The target is a (2Fe-2S) ferredoxin domain-containing protein from Rhodopseudomonas palustris.

Target sequence: MDARHKAGHDGKRRKELAGFNGVDHPTRRDRPYMTIMPAKSSPTILRAKRPPPVLICGKCLSRIKDGKKLKQALKSELKQHAAVHGGKRAKLVITGCLGICPKRAVVTASAATLGRGEYVLVEERKEVEEAVTALMNQS

Starting minibinder sequence: DILRRLLRILEELGFDVIQVLRDYETGDWVIIARDEDGRVVIVMVNRKGYYLIQTKNREVIIIPAESEEDDD

This is the structural model for those sequences.
Amino acid sequence: MDARHKAGHDGKRRKELAGFNGVDHPTRRDRPYMTIMPAKSSPTILRAKRPPPVLICGKCLSRIKDGKKLKQALKSELKQHAAVHGGKRAKLVITGCLGICPKRAVVTASAATLGRGEYVLVEERKEVEEAVTALMNQS
Amino acid sequence: DILRRLLRILEELGFDVIQVLRDYETGDWVIIARDEDGRVVIVMVNRKGYYLIQTKNREVIIIPAESEEDDD
């Protein structure tokens, strides 16, 4: 794939070919890779104590009337879900637009739903239990 | 600089960054990235350090000790 360069972040499509040999870019932009080669090393591994966060669009929240109550219901349900499954609660993180902007729903997402190509739209409190089930479903 | 370092680590682990967002309450970066198998991770980066990267086959987790306890 690469030799052609896609490592960048601008929709990088370029990767230099082929078998990457580990000598392409300096670790500090300004240094050749040959001066520092952690080919067999990886970043320090620390085990996470929390599941990944659940993201919720702040613009969607501000647009609906009961946004604070819906947010609190989602937080409470995440806590309940963690209690049932024996773990720590996933943090609910308010972000900007997640790429879709429905008029009457709040967009939420998790690593699991995004890995499935899904967003979870929540219009009212009665949907919160099913939404958290979908957000926390690792399949 | 911390963000740049994290982005490089994600690239070395085979992730492409899909979206870079902010946590509205803390100002932390929220990075969504996808690996070649389609798995997605969400990594949060505060001003003091890195939060979390987890992959299925290698649990690469980079968590500054203090950030992991910041409010939910």
């Amino acid at each position: 794939m690469d030799a052609r360069h896609k490592a960048g972040h601008d929709g990088k499509r370029r990767k230099e070919l082929a078998g990457f040999n580990g000598v392409d870019h300096p670790t500090r932009r300004d240094r050749p890779y040959m001066t520092i080669m952690p080919a067999k090393s990886s970043p320090t591994i620390l085990r996470a104590k929390r599941p990944p966060p659940v993201l919720i669009c702040g613009k969607c929240l501000s647009r609906i009337k009961d946004g604070k109550k819906l947010k609190q219901a989602l937080k409470s349900e995440l806590k309940q879900h963690a209690a049932v499954h024996g773990g720590k609660r996933a943090k609910l993180v308010i972000t900007g637009c997640l790429g879709i902007c429905p008029k009457r729903a709040v967009v939420t997402a998790s690593a699991a739903t995004l890995g499935r190509g899904e967003y979870v739209l929540v219009e009212e409190r009665k949907e919160v239990e099913e939404a958290v089930t979908a957000l926390m479903n690792q399949s | 600089d911390i963000l740049r370092r994290l982005l490089r680590i994600l690239e070395e682990l085979g992730f492409d960054v899909i979206q870079v967002l902010r946590d509205y309450e803390t100002g932390d970066w929220v990075i969504i990235a996808r690996d070649e198998d389609g798995r997605v991770v969400i990594v949060m980066v505060n001003r003091k350090g890195y939060y979390l990267i987890q992959t299925k086959n290698r649990e690469v987790i980079i968590i500054p000790a203090e950030s992991e306890e910041d409010d939910d």

Every structure and outcome described here is a computed prediction, and none rests on a binding experiment.

The first candidate makes the substitutions Q54F+T55D+R58G in the starting design, and the modelled interface improves. On binder strand 4, Q54 only grazes target A48, whereas F54 lies against target P52 and P53, whose rings make a good seat for an aromatic side chain. D55 gains light contact with target P52 and A111. On strand 5, R58 has no lasting partner, but G58 forms a backbone hydrogen bond with target R50.

The binder also repositions: its K56 reaches target A111 and A112, its V60 pairs with the backbone of target A48, and its D72 leaves target K91. Since the substitutions arrive together, none can take the credit alone. This candidate becomes the incumbent, the best design so far and the basis for further changes.

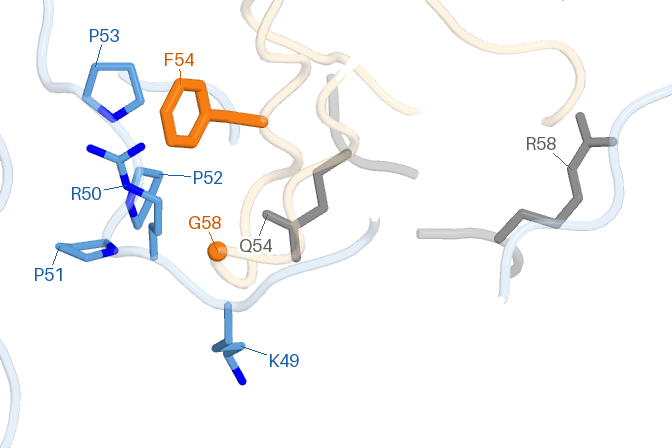
Q54F and R58G beside target K49, R50, P51, P52 and P53, with the old binder laid onto the new pose, old side chains in gray, new ones in orange and target residues in blue. Each close-up shows one of several predicted models, with close polar atoms joined by dashes; the text follows the consensus of the predictions, so the two can differ.

E69H leaves the modelled interface about level with the incumbent. Neither glutamate nor histidine at this position in the binder's tail makes a lasting contact with the target, which probably explains the indifference. E69 stays.

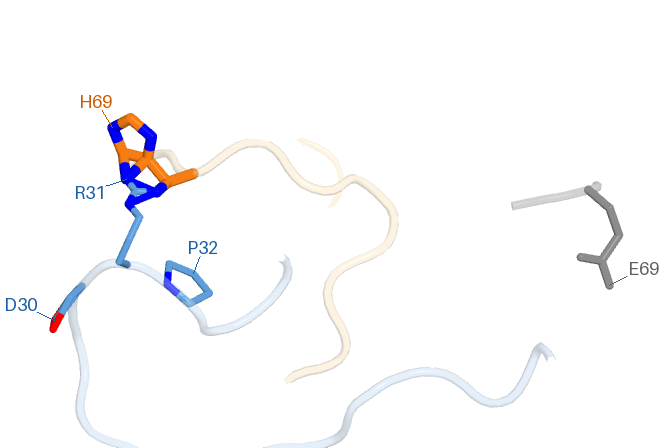
E69H with target D30, R31 and P32, the old binder superimposed on the new pose.

With E12L+L21F+I42L, the modelled interface deteriorates sharply. In the incumbent, E12 brushes target F20, L21 rests on target T95, and I42 sits among target P53, L55, S110 and A111. The candidate cannot be placed reliably on the target, so there are no new contacts to interpret. Reshaping two packed side chains at once may spoil the fit, but the cause is not isolated. All three substitutions are discarded.

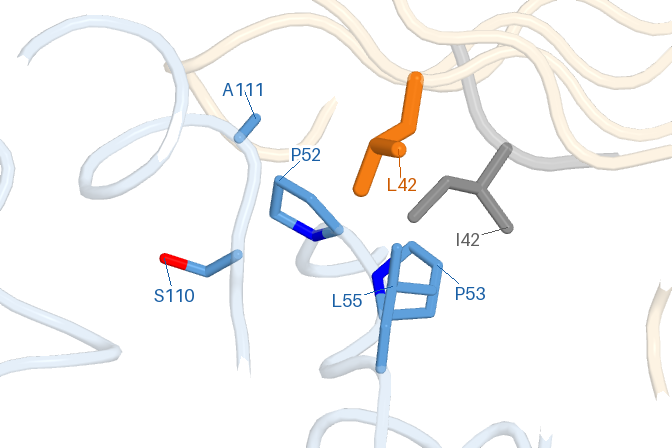
I42L among target P52, P53, L55, S110 and A111.

E25Q+K56M+P64S is predicted to diminish binding. Neutral Q25 gives up the salt bridge that E25 makes with target K71 and only skims target I94. M56 still lies against target A111 and A112, but it loses target Q138, whose backbone accepts a hydrogen bond from the lysine. S64 trades the proline's packing against target T44 for a backbone hydrogen bond with it. The lost polar contacts may outweigh that gain, although the binder also moves. The incumbent stands.

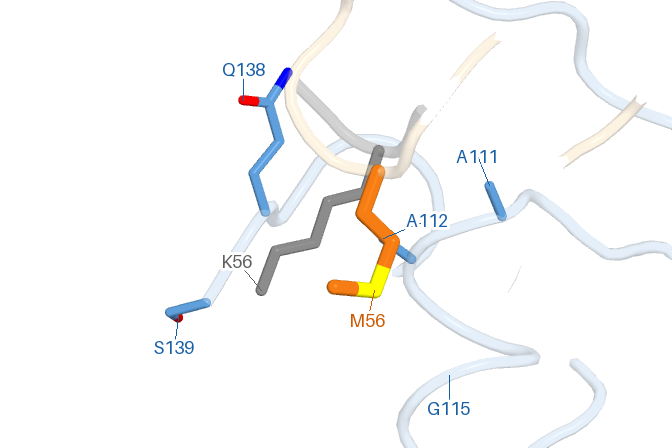
K56M near target A111, A112, G115, Q138 and S139.

When E12L is made alone, the modelled interface deteriorates. The faint contact between this helix position and target F20 disappears, and the binder settles differently. So small a loss does not readily explain the result. The setback is milder than with E12L+L21F+I42L, suggesting that one or both strand substitutions add to the damage there. E12 is retained.

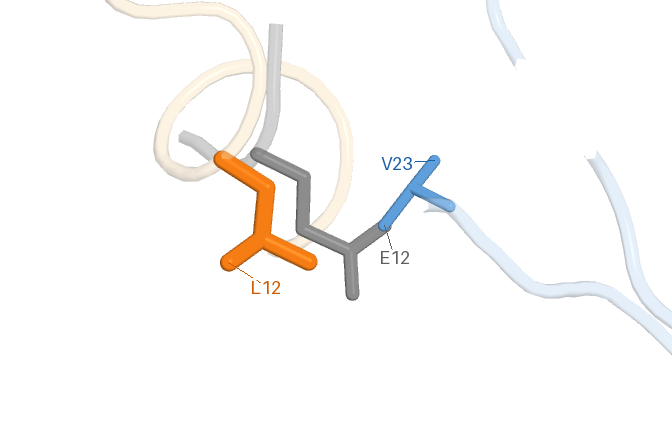
E12L and target V23, with the old binder overlaid on the new pose.

The candidate R22K+M44H+F54V is predicted to diminish binding. K22 skims target I94, T95 and G96 just as R22 does. H44, however, abandons the methionine's packing against target P53 and V93 for a glancing contact with target K91, and V54 no longer reaches target P52 and P53. As the binder moves, its K56 also loses its hold on target A111, A112 and the Q138 backbone. Thinner nonpolar coverage of the prolines is a likely cause, though the blame cannot be divided. The candidate is dropped.

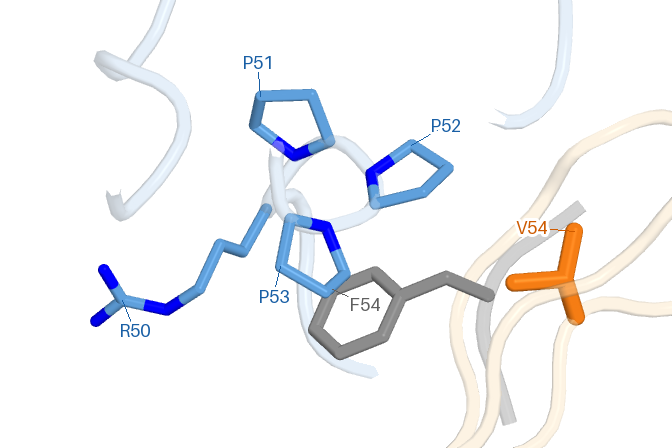
F54V opposite target R50, P51, P52 and P53.

N57Q makes little difference to predicted binding. N57, in a binder loop, lightly touches target K49 and Q138, and the longer glutamine settles against Q138. Elsewhere, binder I61 gains contact with target R47 while binder I63 loses target P43. These small exchanges appear to cancel, and the substitution is not kept.

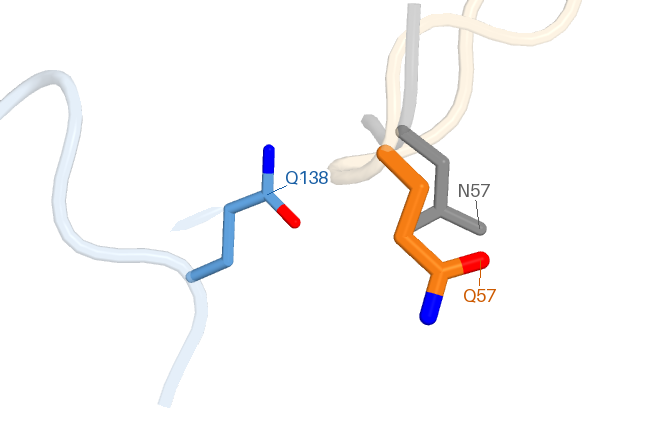
N57Q next to target Q138.

With E36I, the modelled interface holds steady. The loop glutamate has only a marginal contact with target R13, and the isoleucine finds no regular partner. A hydrophobic side chain presumably offers little when it has no surface to cover. The incumbent is unchanged.

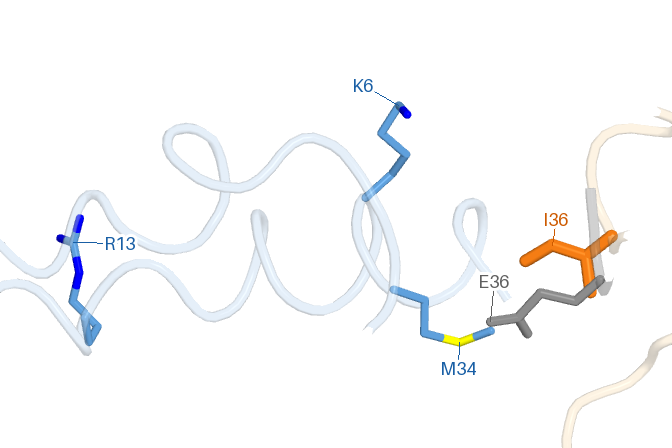
E36I with target K6, R13 and M34.

L21A is predicted to diminish binding greatly. On binder strand 1, leucine rests against target T95, which alanine's lone methyl group can scarcely reach. Binder I63 also loses target P43. This single substitution shows that a residue with a short contact list can matter a great deal, probably because its bulk fills space between the two proteins. L21 stays.

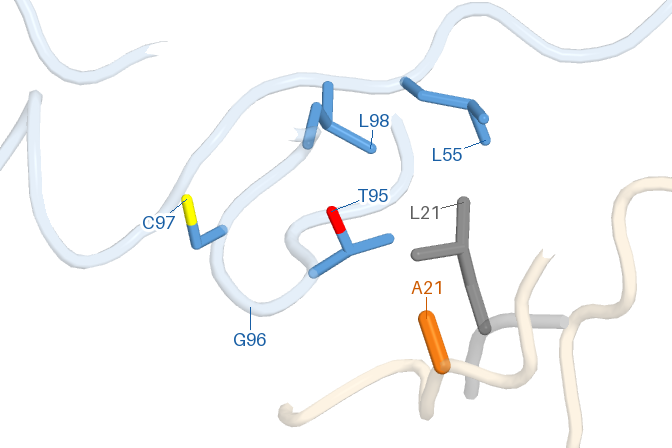
L21A facing target L55, T95, G96, C97 and L98.

Predicted binding is essentially unchanged by E66R. The charge reverses, but neither side chain engages the target from this part of the binder's tail, much as at position 69. The substitution is not carried forward.

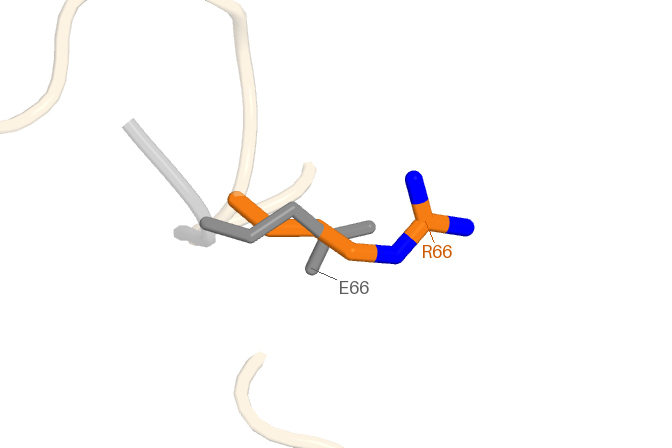
E66R, with no target residue near enough to be drawn.

Under I42F, the modelled interface deteriorates. On strand 3, phenylalanine keeps the isoleucine's contacts with target P53, L55, S110 and A111, and even adds target L114. The cost appears nearby: the binder moves, its M44 leaves target P53, and its K56 leaves target A111 and A112. The larger ring seems to prop the surfaces apart, so a gain at one residue must be weighed against losses around it. I42 is kept.

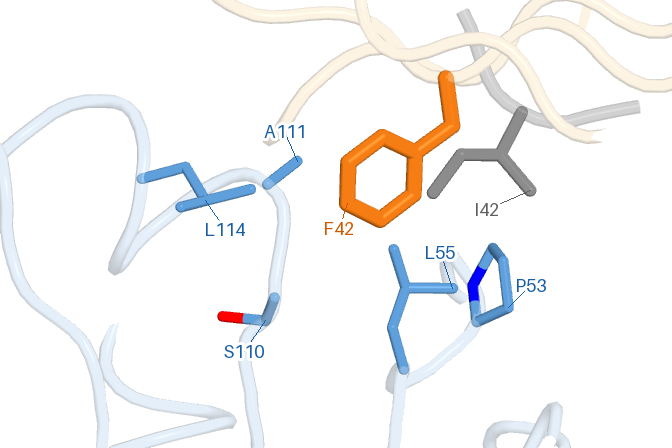
I42F among target P53, L55, S110, A111 and L114.

I32F+E59P+V60I is predicted to diminish binding severely. F32 meets the same target residues as I32, namely L55 and L114. P59 lies against target R47 but cannot reproduce the glutamate's salt bridges to target R47 and K49. I60 keeps the backbone hydrogen bond with target A48, while its packing moves from target R50 to A48.

The binder is displaced, losing the backbone bond from its G58 to target R50, along with contacts from its K56 to target A111 and its I63 to target P43. Proline lacks an amide hydrogen and suits strands poorly, making it a plausible culprit, but the added bulk at 32 or 60 could contribute. The candidate is set aside.

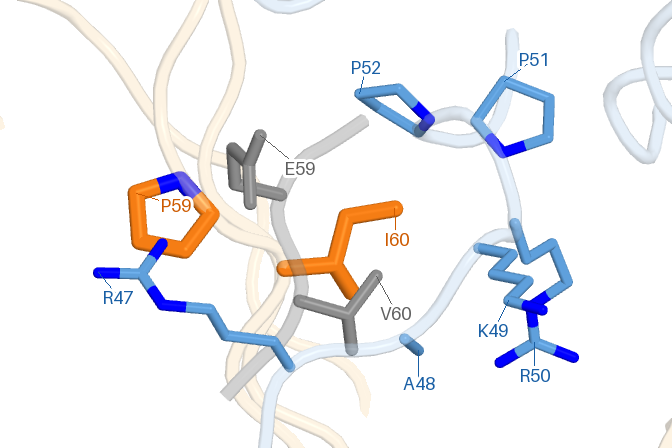
V60I and E59P along the target stretch from R47 to P52.

N57E is predicted to boost binding. Where asparagine only brushes target K49 and Q138, glutamate rests against Q138, although binder E25 loses its salt bridge to target K71. Glutamine makes the same Q138 contact without benefit, so length alone is an unlikely explanation. The negative charge may suit the basic target stretch containing R47, K49 and R50, even though no new salt bridge appears. This candidate becomes the incumbent.

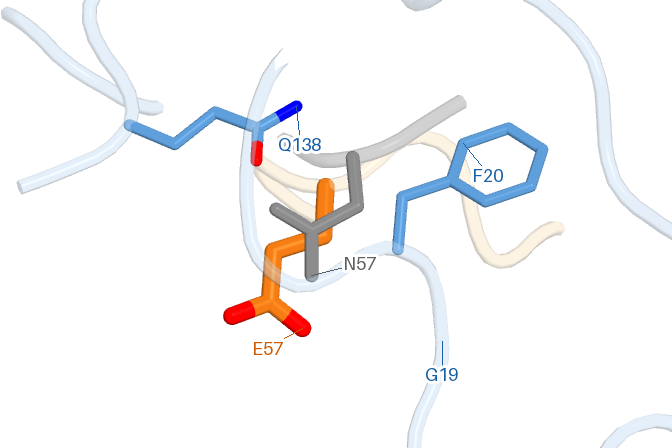
N57E with target G19, F20 and Q138.

The modelled interface deteriorates with Y24T. The binder's tyrosine spreads over target G58, I94, T95 and G96 and pairs with the backbone of I94. Threonine preserves that pairing and adds another hydrogen bond to the I94 backbone, but its packing is confined to T95. Farther away, binder I42 loses target S110 and binder K56 loses target Q138. The extra hydrogen bond apparently cannot repay these losses, and Y24 remains.

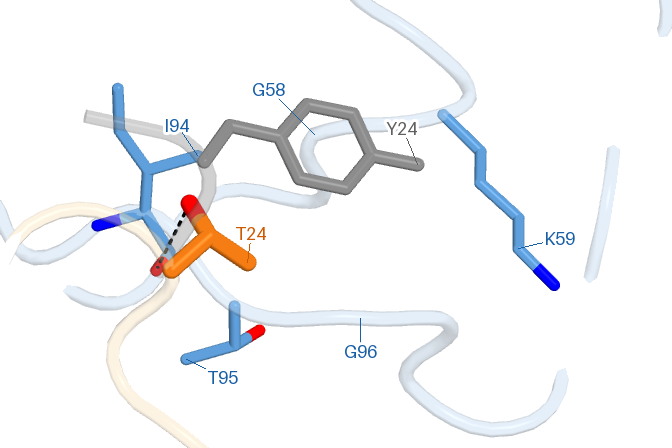
Y24T beside target G58, K59, I94, T95 and G96.

With L52R, the modelled interface improves. On strand 4, leucine hardly reaches target R50, whereas arginine lies against it. Two nearby positive charges would ordinarily repel, but arginines can stack, particularly with acidic groups close by.

The binder also adopts a new position, in which its D55 and E57 form salt bridges with target R47 and its G58 backbone hydrogen-bonds to the same residue. It gives up the salt bridge from its E59 to target K49 and the backbone bonds from its G58 and V60 to target R50 and A48, respectively. The benefit may owe more to this rearrangement than to the arginine pair itself. L52R joins the incumbent.

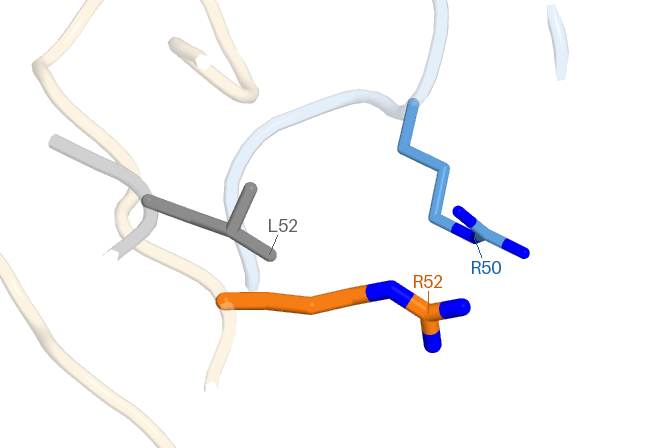
L52R and target R50, with the old binder superimposed on the new pose.

Y24L+R52E+I63V is predicted to diminish binding. L24 retains the backbone bond and packing with target I94 and adds target T95. E52 replaces the like-charge pairing with a salt bridge to target R50. V63, though, loses the isoleucine's backbone bond to target T44 and its packing against target L46.

As the binder moves, its E25 regains target K71, its G58 regains target R50, and its R34 bonds to the backbone of target L114. Against that, binder F54 loses target P51, and both D55 and E57 lose their salt bridges to target R47. An attractive new charge pair seems insufficient to offset the wider disruption, though no one substitution can be blamed. The incumbent stands.

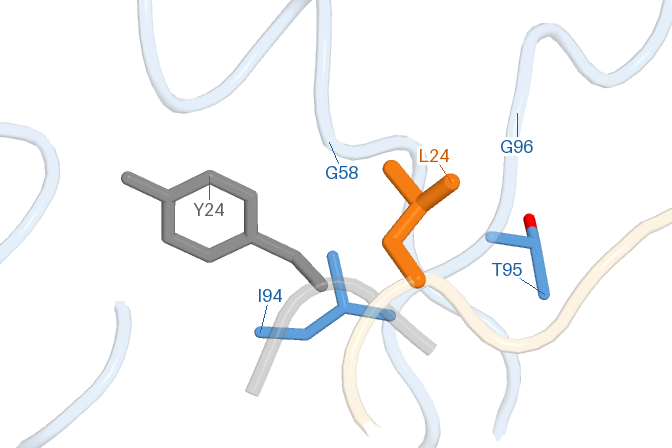
Y24L near target G58, I94, T95 and G96.

The best design overall carries L52R+Q54F+T55D+N57E+R58G. Its modelled interface is greatly improved over the start and is predicted with confidence.

Final minibinder sequence: DILRRLLRILEELGFDVIQVLRDYETGDWVIIARDEDGRVVIVMVNRKGYYRIFDKEGEVIIIPAESEEDDD

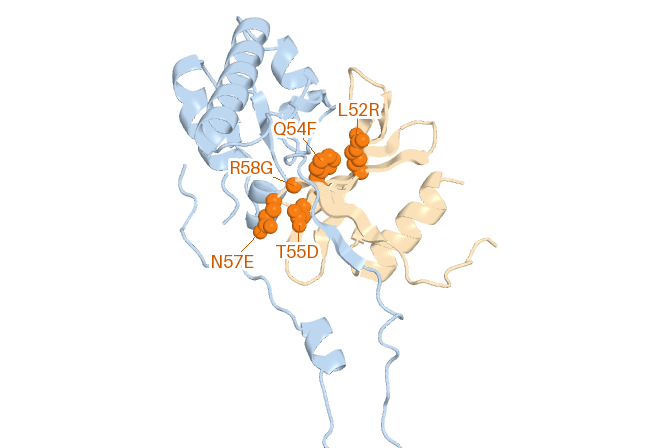
The whole final complex, with the target in pale blue, the binder in pale orange and the side chains that differ from the start as orange spheres.

Against this target, the predictions favor a closely fitted, largely nonpolar sheet face. Binder V30, I32, V40, I42 and M44 together cover target P53, L55, V93, S110, A111, L114 and G115. Beside them, binder Q19, L21, D23, Y24 and E25 follow the target from V93 to L98. Size matters in both directions: leucine is strongly preferred to alanine at 21 and tyrosine is preferred to threonine at 24, yet isoleucine fares better than the larger phenylalanine at 42.

All the retained substitutions lie in binder strands 4 and 5 and the loop between them. Here the favored design has an aromatic F54 over target P51 to P53, R52 along target R50, and K56 reaching target A111, A112 and Q138. Acidic D55 and E57 and the backbone of G58 engage target R47, while E59 forms a salt bridge with target R50. The backbones of binder E59, I61 and I63 pair with target R50, A48, L46 and T44. Of these positions, only 52 and 57 are supported by single substitutions.

The predictions argue against trimming binder positions 21 and 24, crowding 42, or placing leucine at 12. Less certainly, because the evidence comes from combined substitutions, they discourage proline in strand 5 and giving up M44, F54 or K56. The changes tried at peripheral binder positions 36, 66 and 69 bring no predicted benefit.